# Editing a nanobody against a Lactococcus helix-turn-helix protein

The starting design is a nanobody whose three binding loops, CDR1 to CDR3, gather around one helix of a helix-turn-helix domain-containing protein from Lactococcus.

Target sequence: MKKTKLQIMREKAGYDIGELADIVSPLIEKTVVKGLRFDQINALTIMYEFGHIKFNDDLLKVYAQALGCSVDELVEEE

Starting nanobody: EVQLVESGGGLVQPGGSLRLSCTASGMIFRIIAMGWYRQAPGNQRELAATILVSDLPVYADSVKGRFTISRDKNTVYLQMNSLKPEDTAVYYCHLFIITYSGPDVDYWGQGTQVTVSS

Structure prediction before any mutation:
């Protein structure tokens, strides 16, 4: 199975999924998608990494910020 | 061994309703998501709705406001209202879990046909 852009960039940054979710958690609180529990954020991170759901624009920016990369580096080709 | 048992598909007229259910059984440590993906002939399988953990629903834009997903333990339900011909597809139950002994794993149901036709 082909790795998602998120998985590639997460591995490049050296984070496991839980560590990425920890970084994402405070960043999400600055968006309209605030108020999520950590278990929900962890599940979102996993679902995005395995390609089961698609990013919305707000969350795409959050994950790019968390990983120190551009949003273009996370966008999947249709 | 994890098994998925689906029910609830069928033929309805436009504007009608159907309720899908899917029950997971077996050695399940933790459920990440349960939901429904659909595939019309000639198309790729696409998300219809999934519920993360037990209480965070995620919907495809095309079904928002018409479909409602919910979960009770190891059973997921999809209430499909205001059905359109465009909703015609095979609906596959999807289970995504953490296992006791390995990495995250996908399971897929056998699929149930939903046909919306006058």
């Amino acid at each position: 199975m082909k790795k998602t852009k998120l998985q590639i960039m997460r591995e490049k940054a050296g984070y496991d999924i839980g560590e990425l979710a920890d970084i994402v958690s405070p960043l999400i609180e600055k968006t309209v998608v605030k108020g999520l529990r950590f278990d929900q954020i962890n599940a979102l991170t996993i679902m995005y990494e395995f390609g089961h759901i698609k990013f919305n624009d707000d969350l795409l920016k959050v994950y790019a910020q968390a990983l120190g990369c551009s949003v273009d580096e996370l966008v999947e080709e249709e | 061994e994890v098994q998925l048992v689906e029910s609830g598909g069928g033929l309805v007229q436009p504007g009608g309703s159907l309720r899908l259910s899917c029950t997971a059984s077996g050695m399940i440590f933790r459920i990440i998501a349960m939901g429904w993906y659909r595939q019309a002939p000639g198309n790729q399988r696409e998300l219809a709705a999934t519920i993360l953990v037990s209480d965070l629903p995620v919907y495809a834009d095309s079904v928002k406001g018409r479909f409602t997903i919910s979960r009770d333990k190891n059973t997921v339900y999809l209430q499909m209202n205001s059905l359109k011909p465009e909703d015609t597809a095979v609906y596959y139950c999807h289970l995504f879990i953490i296992t006791y002994s390995g990495p995250d794993v996908d399971y897929w149901g056998q699929g149930t046909q939903v046909t919306v036709s006058s």

Every structure and binding outcome here is computed by a prediction model, and none is measured. Numbering is sequential along each chain and follows no antibody scheme.

The binder's Ile32, Ala33, Leu52 and Phe96 cover a hydrophobic face formed by target Ala43, Leu44, Ile46, Met47 and Phe50. At one end, binder Asp55 pairs with target Arg37. At the other, binder Tyr37 and Asp106 hydrogen-bond to target His52.

## 1. Leucine 56 to tryptophan, histidine 94 to threonine

Binder Leu56 touches target Leu36, Gln40 and Leu44, and binder His94 rests against target His52. Could these edits tighten the hold?

No, the predicted hold is far looser. The variant has no reliable placement, so contacts cannot show which edit is responsible.

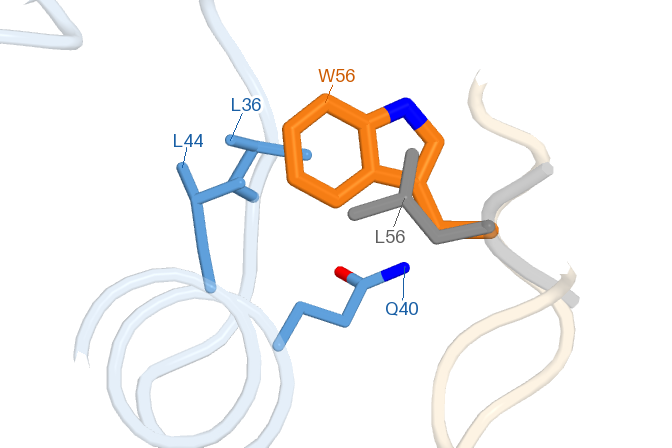
Leucine 56 to tryptophan near target Leu36, Gln40 and Leu44, with the old side chain gray, the new one orange and target residues blue. The close-ups each come from a single predicted structure, whose polar contacts are dashed; some don't hold up in repeat predictions, and the text doesn't count them.

## 2. Isoleucine 32 to methionine, aspartate 106 to asparagine

Binder Ile32 meets target Ala43, Ile46 and Met47, while binder Asp106 bonds to target His52. Good idea or bad idea?

Bad idea: predicted binding drops sharply, and the model cannot settle on a complex. Either methionine's flexibility or the lost charge might be responsible.

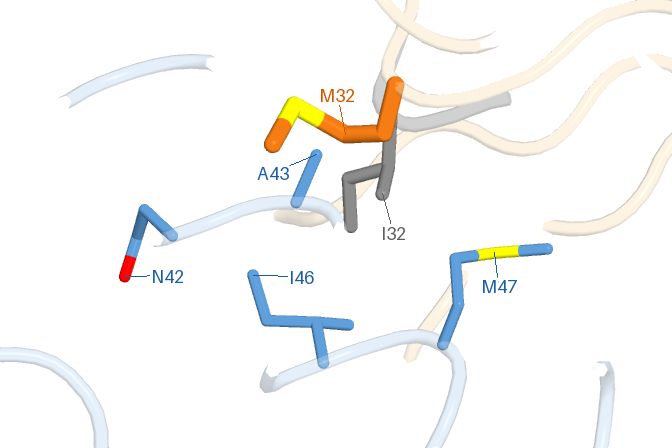
Isoleucine 32 to methionine near target Asn42, Ala43, Ile46 and Met47.

## 3. Isoleucine 32 to valine, phenylalanine 96 to glutamine

Both original residues touch target Ile46 and Met47, and the phenylalanine also reaches target Phe50 and His52. Does editing them strengthen, weaken or preserve binding?

It weakens binding greatly, by this estimate, leaving the placement uncertain. Both edits remove hydrophobic surface, a plausible cause.

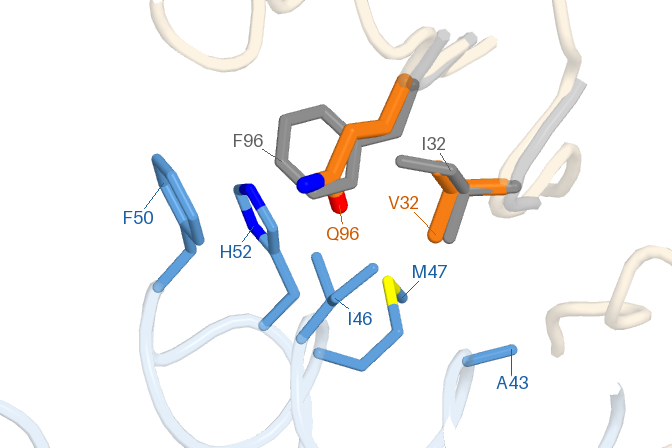
Isoleucine 32 to valine and phenylalanine 96 to glutamine, overlaid on the earlier pose, near target Ala43, Ile46, Met47, Phe50 and His52.

## 4. Isoleucine 32 to valine, valine 58 to alanine

Binder Ile32 sits on the target helix, while binder Val58 only grazes target Ile53. Is this variant stronger than the current lead?

No, it is predicted to be much weaker, with no dependable pose. Shortening both side chains may leave gaps.

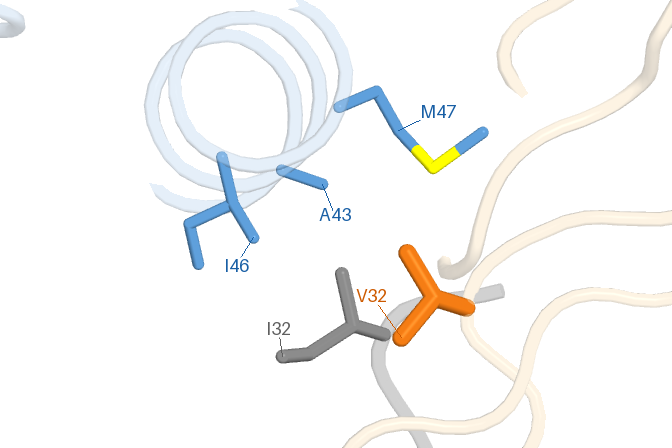
Isoleucine 32 to valine near target Ala43, Ile46 and Met47.

## 5. Isoleucine 32 to arginine, aspartate 104 to threonine

Binder Ile32 faces the hydrophobic patch, and binder Asp104 lies against target Phe50. Could this pair give a firmer grip?

No, the modelled grip is far looser and its geometry unclear. Arginine's charge probably suits the patch poorly, though its effect is not isolated.

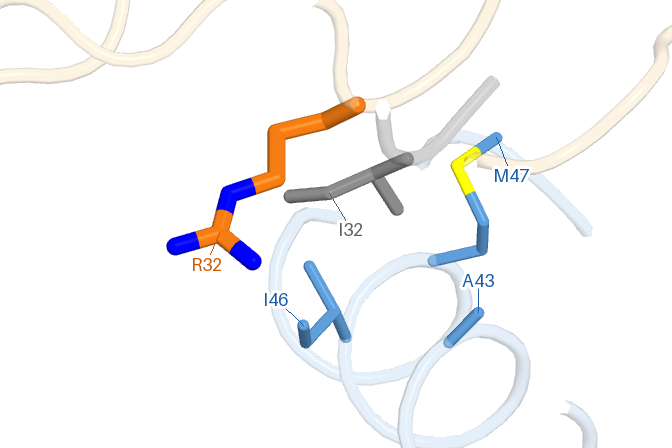
Isoleucine 32 to arginine near target Ala43, Ile46 and Met47.

## 6. Aspartate 55 to glycine

Binder Asp55 forms a salt bridge with target Arg37 and a hydrogen bond with target Gln40. Is removing its side chain a good idea?

No, computed affinity falls steeply and no convincing pose emerges. Those polar links probably help anchor the starting version of CDR2.

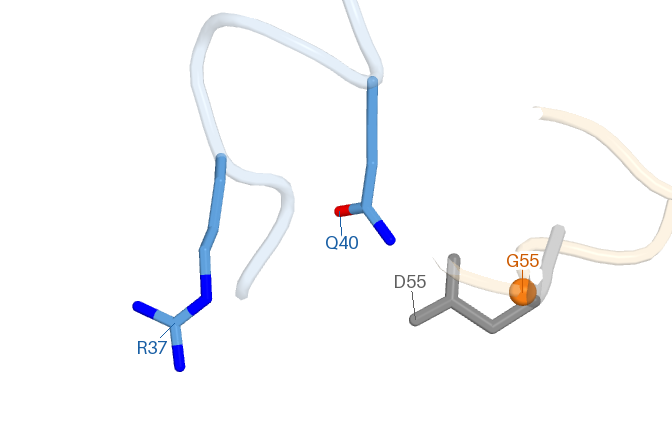
Aspartate 55 to glycine near target Arg37 and Gln40.

## 7. Leucine 52 to isoleucine

Binder Leu52 covers target Ala43, Leu44 and Met47. Does its isomer strengthen, weaken or preserve binding?

It strengthens binding, by this estimate, and the variant becomes the current lead. Ile52 keeps the same partners, and binder Val53 now meets target Gln40. Branching nearer the backbone may nudge this version of the loop into a better fit.

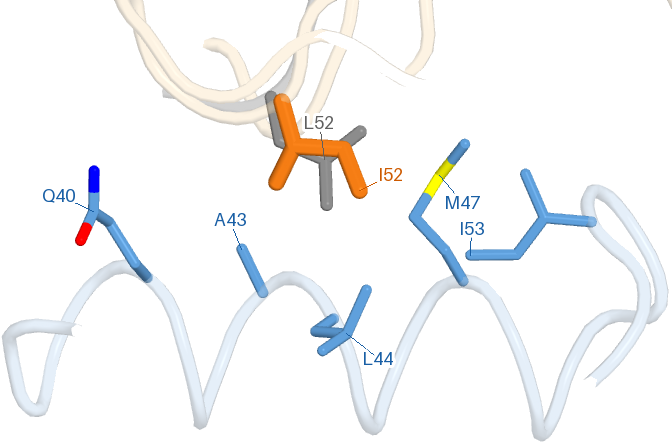
Leucine 52 to isoleucine near target Gln40, Ala43, Leu44, Met47 and Ile53.

## 8. Aspartate 55 to tyrosine, aspartate 106 to serine

The first binder aspartate holds target Arg37 and Gln40, and the second holds target His52. Is this variant stronger than the current lead?

No, it is expected to be far weaker and cannot be placed reliably. Losing polar links at both ends of the site may explain this.

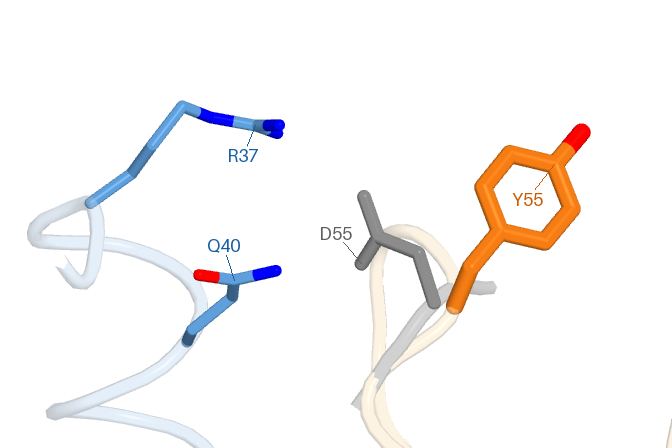
Aspartate 55 to tyrosine near target Arg37 and Gln40.

## 9. Serine 54 to glycine, aspartate 104 to tyrosine

Binder Ser54 has no lasting target partner, and binder Asp104 touches target Phe50. Could these edits tighten the hold?

Yes, the predicted hold is tighter, and both are carried forward. The Gly54 backbone hydrogen-bonds to target Gln40, and Tyr104 lies against target Ile46 and Phe50. Binder Val53 shifts to target Asp39 and Ala43, while binder Ile32 loses target Ile46 and Met47. Glycine's backbone freedom, tyrosine's broad ring or both may help.

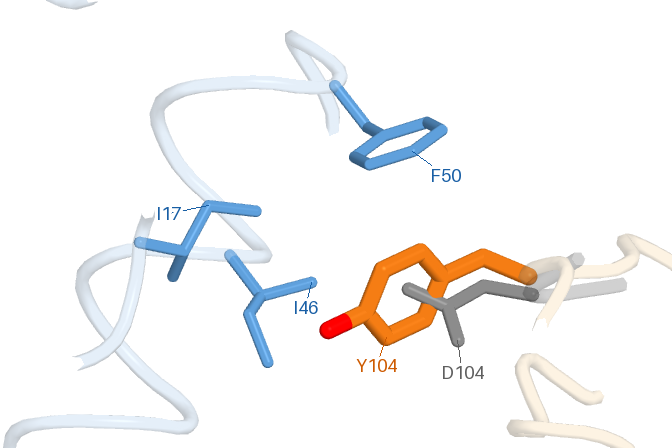
Aspartate 104 to tyrosine near target Ile17, Ile46 and Phe50.

## 10. Phenylalanine 96 to glutamine

Binder Phe96 nestles among target Ile46, Met47, Phe50 and His52. Is this edit alone a good or bad idea?

A bad one: predicted binding drops. Gln96 only brushes those residues, and binder Ile52 loses target Met47. A polar amide seems a poor substitute for the ring.

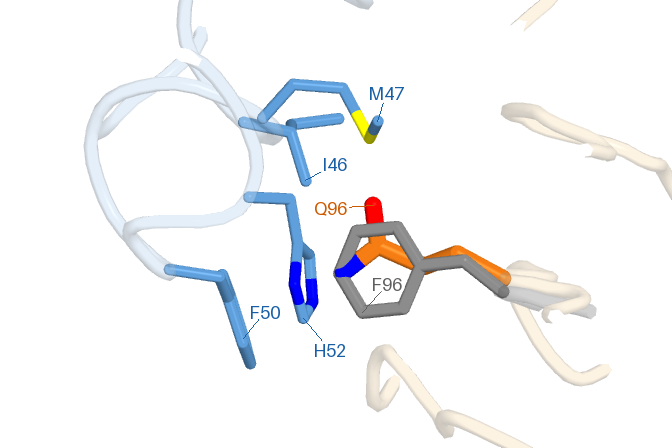
Phenylalanine 96 to glutamine near target Ile46, Met47, Phe50 and His52.

## 11. Leucine 56 to tyrosine, valine 58 to isoleucine

Binder Leu56 now touches target Leu36 and Leu44, while binder Val58 scarcely reaches target Ile53. Do larger residues strengthen, weaken or preserve binding?

They strengthen it, by this estimate, and both join the current lead. Tyr56 retains only target Leu36, but Ile58 settles against target Ile53, probably through its extra reach. Target Gln40 gains contact with binder Ile52 and a hydrogen bond to the binder's Val53 backbone. Neither edit can be credited alone.

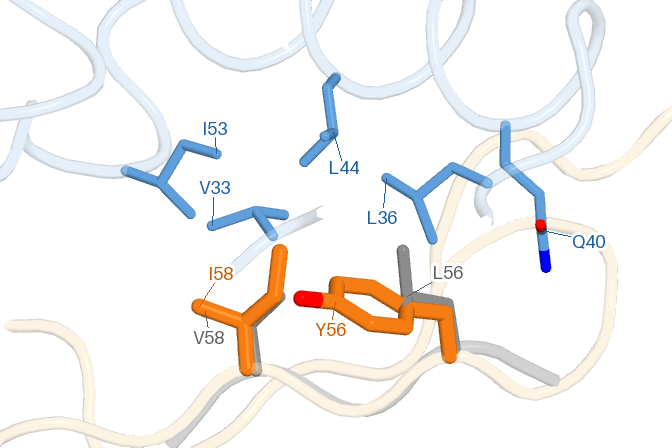
Leucine 56 to tyrosine and valine 58 to isoleucine near target Val33, Leu36, Gln40, Leu44 and Ile53.

## 12. Valine 53 to proline, phenylalanine 96 to asparagine

Binder Val53 touches target Asp39 and Ala43 and bonds to Gln40, while binder Phe96 covers the hydrophobic face. Does this variant bind more strongly than the current lead?

No, it is predicted to be far weaker. Pro53 keeps the backbone bond, but Asn96 merely skims target Ile46, Met47 and Phe50. The missing ring is the likelier cause.

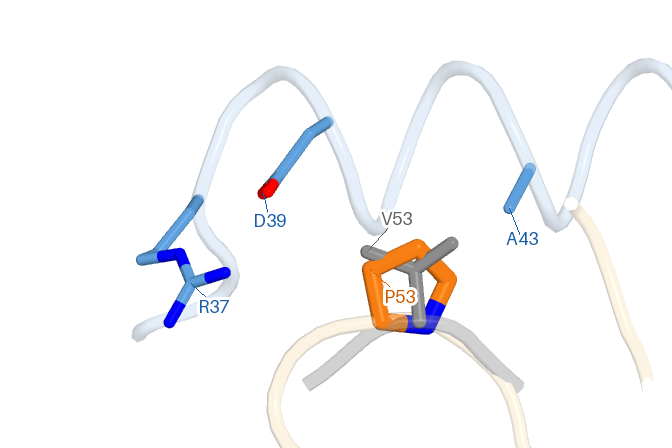
Valine 53 to proline near target Arg37, Asp39 and Ala43.

## 13. Glycine 54 to serine, phenylalanine 96 to tyrosine

Binder Gly54 bonds to target Gln40, and binder Phe96 meets target Ile46, Met47, Phe50 and His52. Could these edits firm up the grip?

No, the modelled grip is much looser. Tyr96 loses target Phe50, and both CDR2 backbone bonds to target Gln40 vanish, although binder Asp55 regains its salt bridge. Either a less flexible loop or an awkward ring hydroxyl could be responsible.

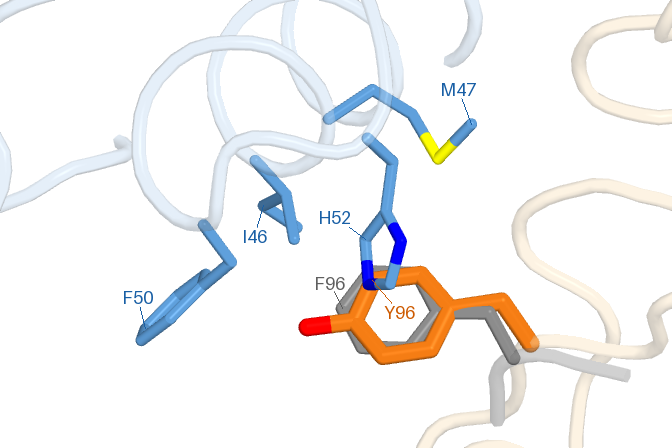
Phenylalanine 96 to tyrosine near target Ile46, Met47, Phe50 and His52.

## 14. Valine 53 to proline, proline 103 to glutamate

Binder Val53 engages target Asp39, Gln40 and Ala43, whereas binder Pro103 has no regular partner. Good idea or bad idea?

Neither, really: predicted binding holds steady, and the current lead stays. Pro53 keeps target Ala43 and the Gln40 bond, binder Gly54 loses its own bond, and Glu103 remains unengaged. This tolerance suggests that Asn96 drives the loss in variant 12.

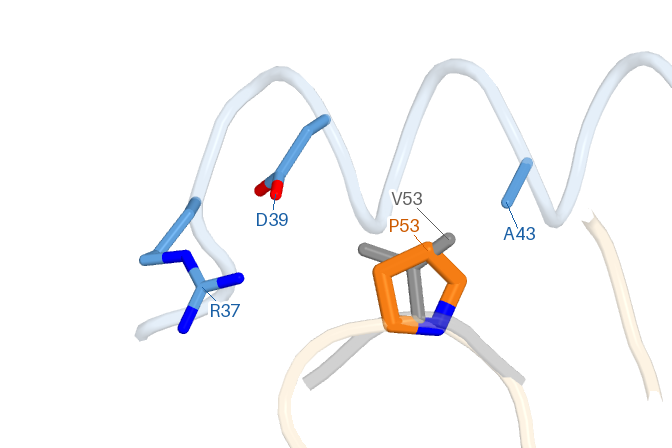
Valine 53 to proline near target Arg37, Asp39 and Ala43.

## 15. Phenylalanine 96 to isoleucine

Binder Phe96 spans target Ile46, Met47, Phe50 and His52. Does a smaller hydrophobic residue strengthen, weaken or preserve binding?

It weakens binding greatly, by this estimate. Ile96 reaches only target Met47 and Phe50, and binder Ile58 loses target Ile53. Hydrophobicity alone seems insufficient without the ring's size and shape.

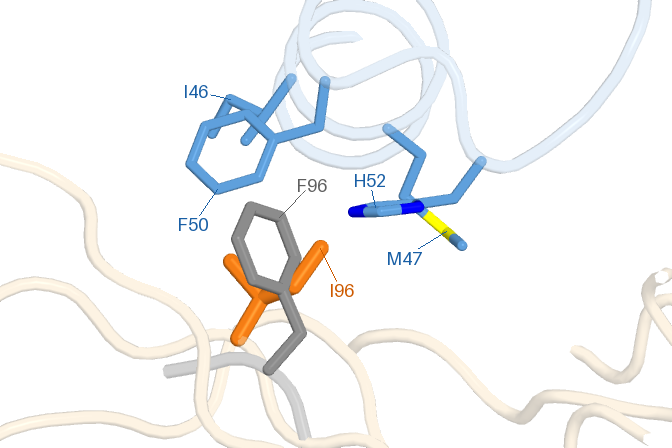
Phenylalanine 96 to isoleucine near target Ile46, Met47, Phe50 and His52.

## 16. Isoleucine 52 to leucine

Binder Ile52 touches target Gln40, Ala43, Leu44 and Met47. Is this reversal stronger than the current lead?

No, it is predicted to be about equivalent and is not kept. Leu52 retains target Leu44 and Met47, while binder Ile32 picks up target Ile46. Isoleucine's earlier advantage may depend on its neighbors.

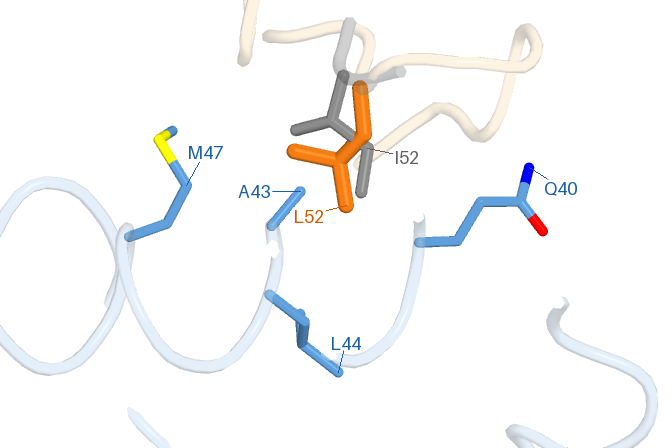
Isoleucine 52 to leucine near target Gln40, Ala43, Leu44 and Met47.

## 17. Alanine 33 to tyrosine, glycine 54 to asparagine

Binder Ala33 touches target Met47, and binder Gly54 bonds to target Gln40. Could larger residues tighten the hold?

No, the computed hold is far looser. Tyr33 adds a hydrogen bond to target His52, but the CDR2 backbone bonds to target Gln40 disappear, and binder Ile58 loses target Ile53. Added bulk at either position may displace CDR2.

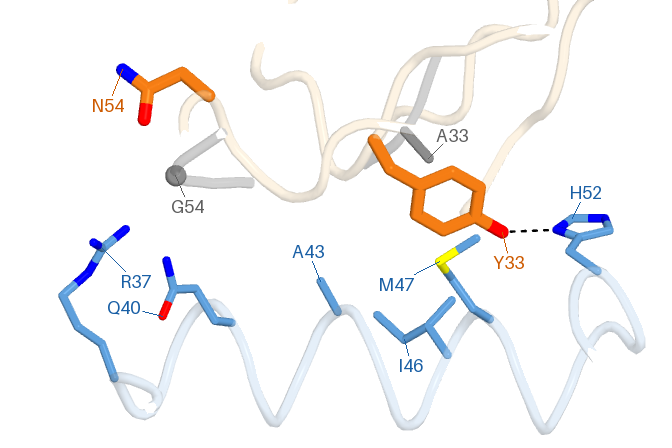
Alanine 33 to tyrosine and glycine 54 to asparagine near target Arg37, Gln40, Ala43, Ile46, Met47 and His52.

## What this target wants

Variant 11 is the best overall and is predicted to bind far better than the start. It carries leucine 52 to isoleucine, serine 54 to glycine, leucine 56 to tyrosine, valine 58 to isoleucine and aspartate 104 to tyrosine.

Final sequence: EVQLVESGGGLVQPGGSLRLSCTASGMIFRIIAMGWYRQAPGNQRELAATIIVGDYPIYADSVKGRFTISRDKNTVYLQMNSLKPEDTAVYYCHLFIITYSGPYVDYWGQGTQVTVSS

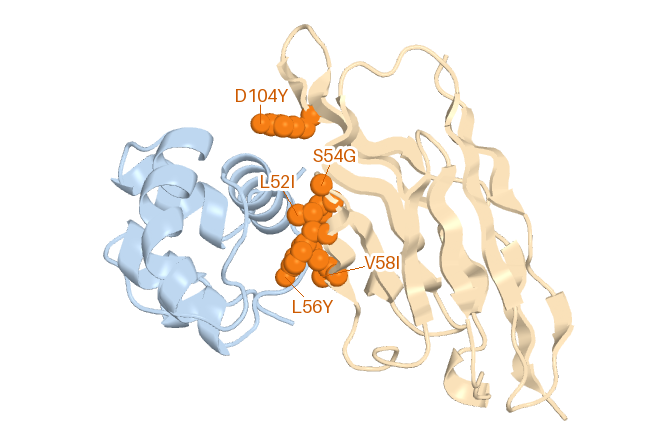
The final complex, with the target pale blue, the binder pale orange and side chains that differ from the start as orange spheres.

The predictions favor hydrophobic cover for the target helix. Binder Phe96 is central, with Tyr104 against target Ile17, Ile46 and Phe50. Binder Ile32, a small Ala33 and isoleucine or leucine at 52 surround target Met47.

At the edges, they favor glycine at binder position 54, in a loop whose backbone bonds to target Gln40, and the binder pair Tyr56 and Ile58 against target Leu36 and Ile53. Binder Tyr37, His94 and Asp106 hold target His52.

They disfavor replacing binder Phe96 or adding a side chain at 54, though the latter appears only in paired edits. Changes to binder Ile32, His94 or Asp106 also fare poorly, again only in pairs. Binder Asp55 looks safest kept, since the starting design appears to depend on it, even though its salt bridge is absent from the final model.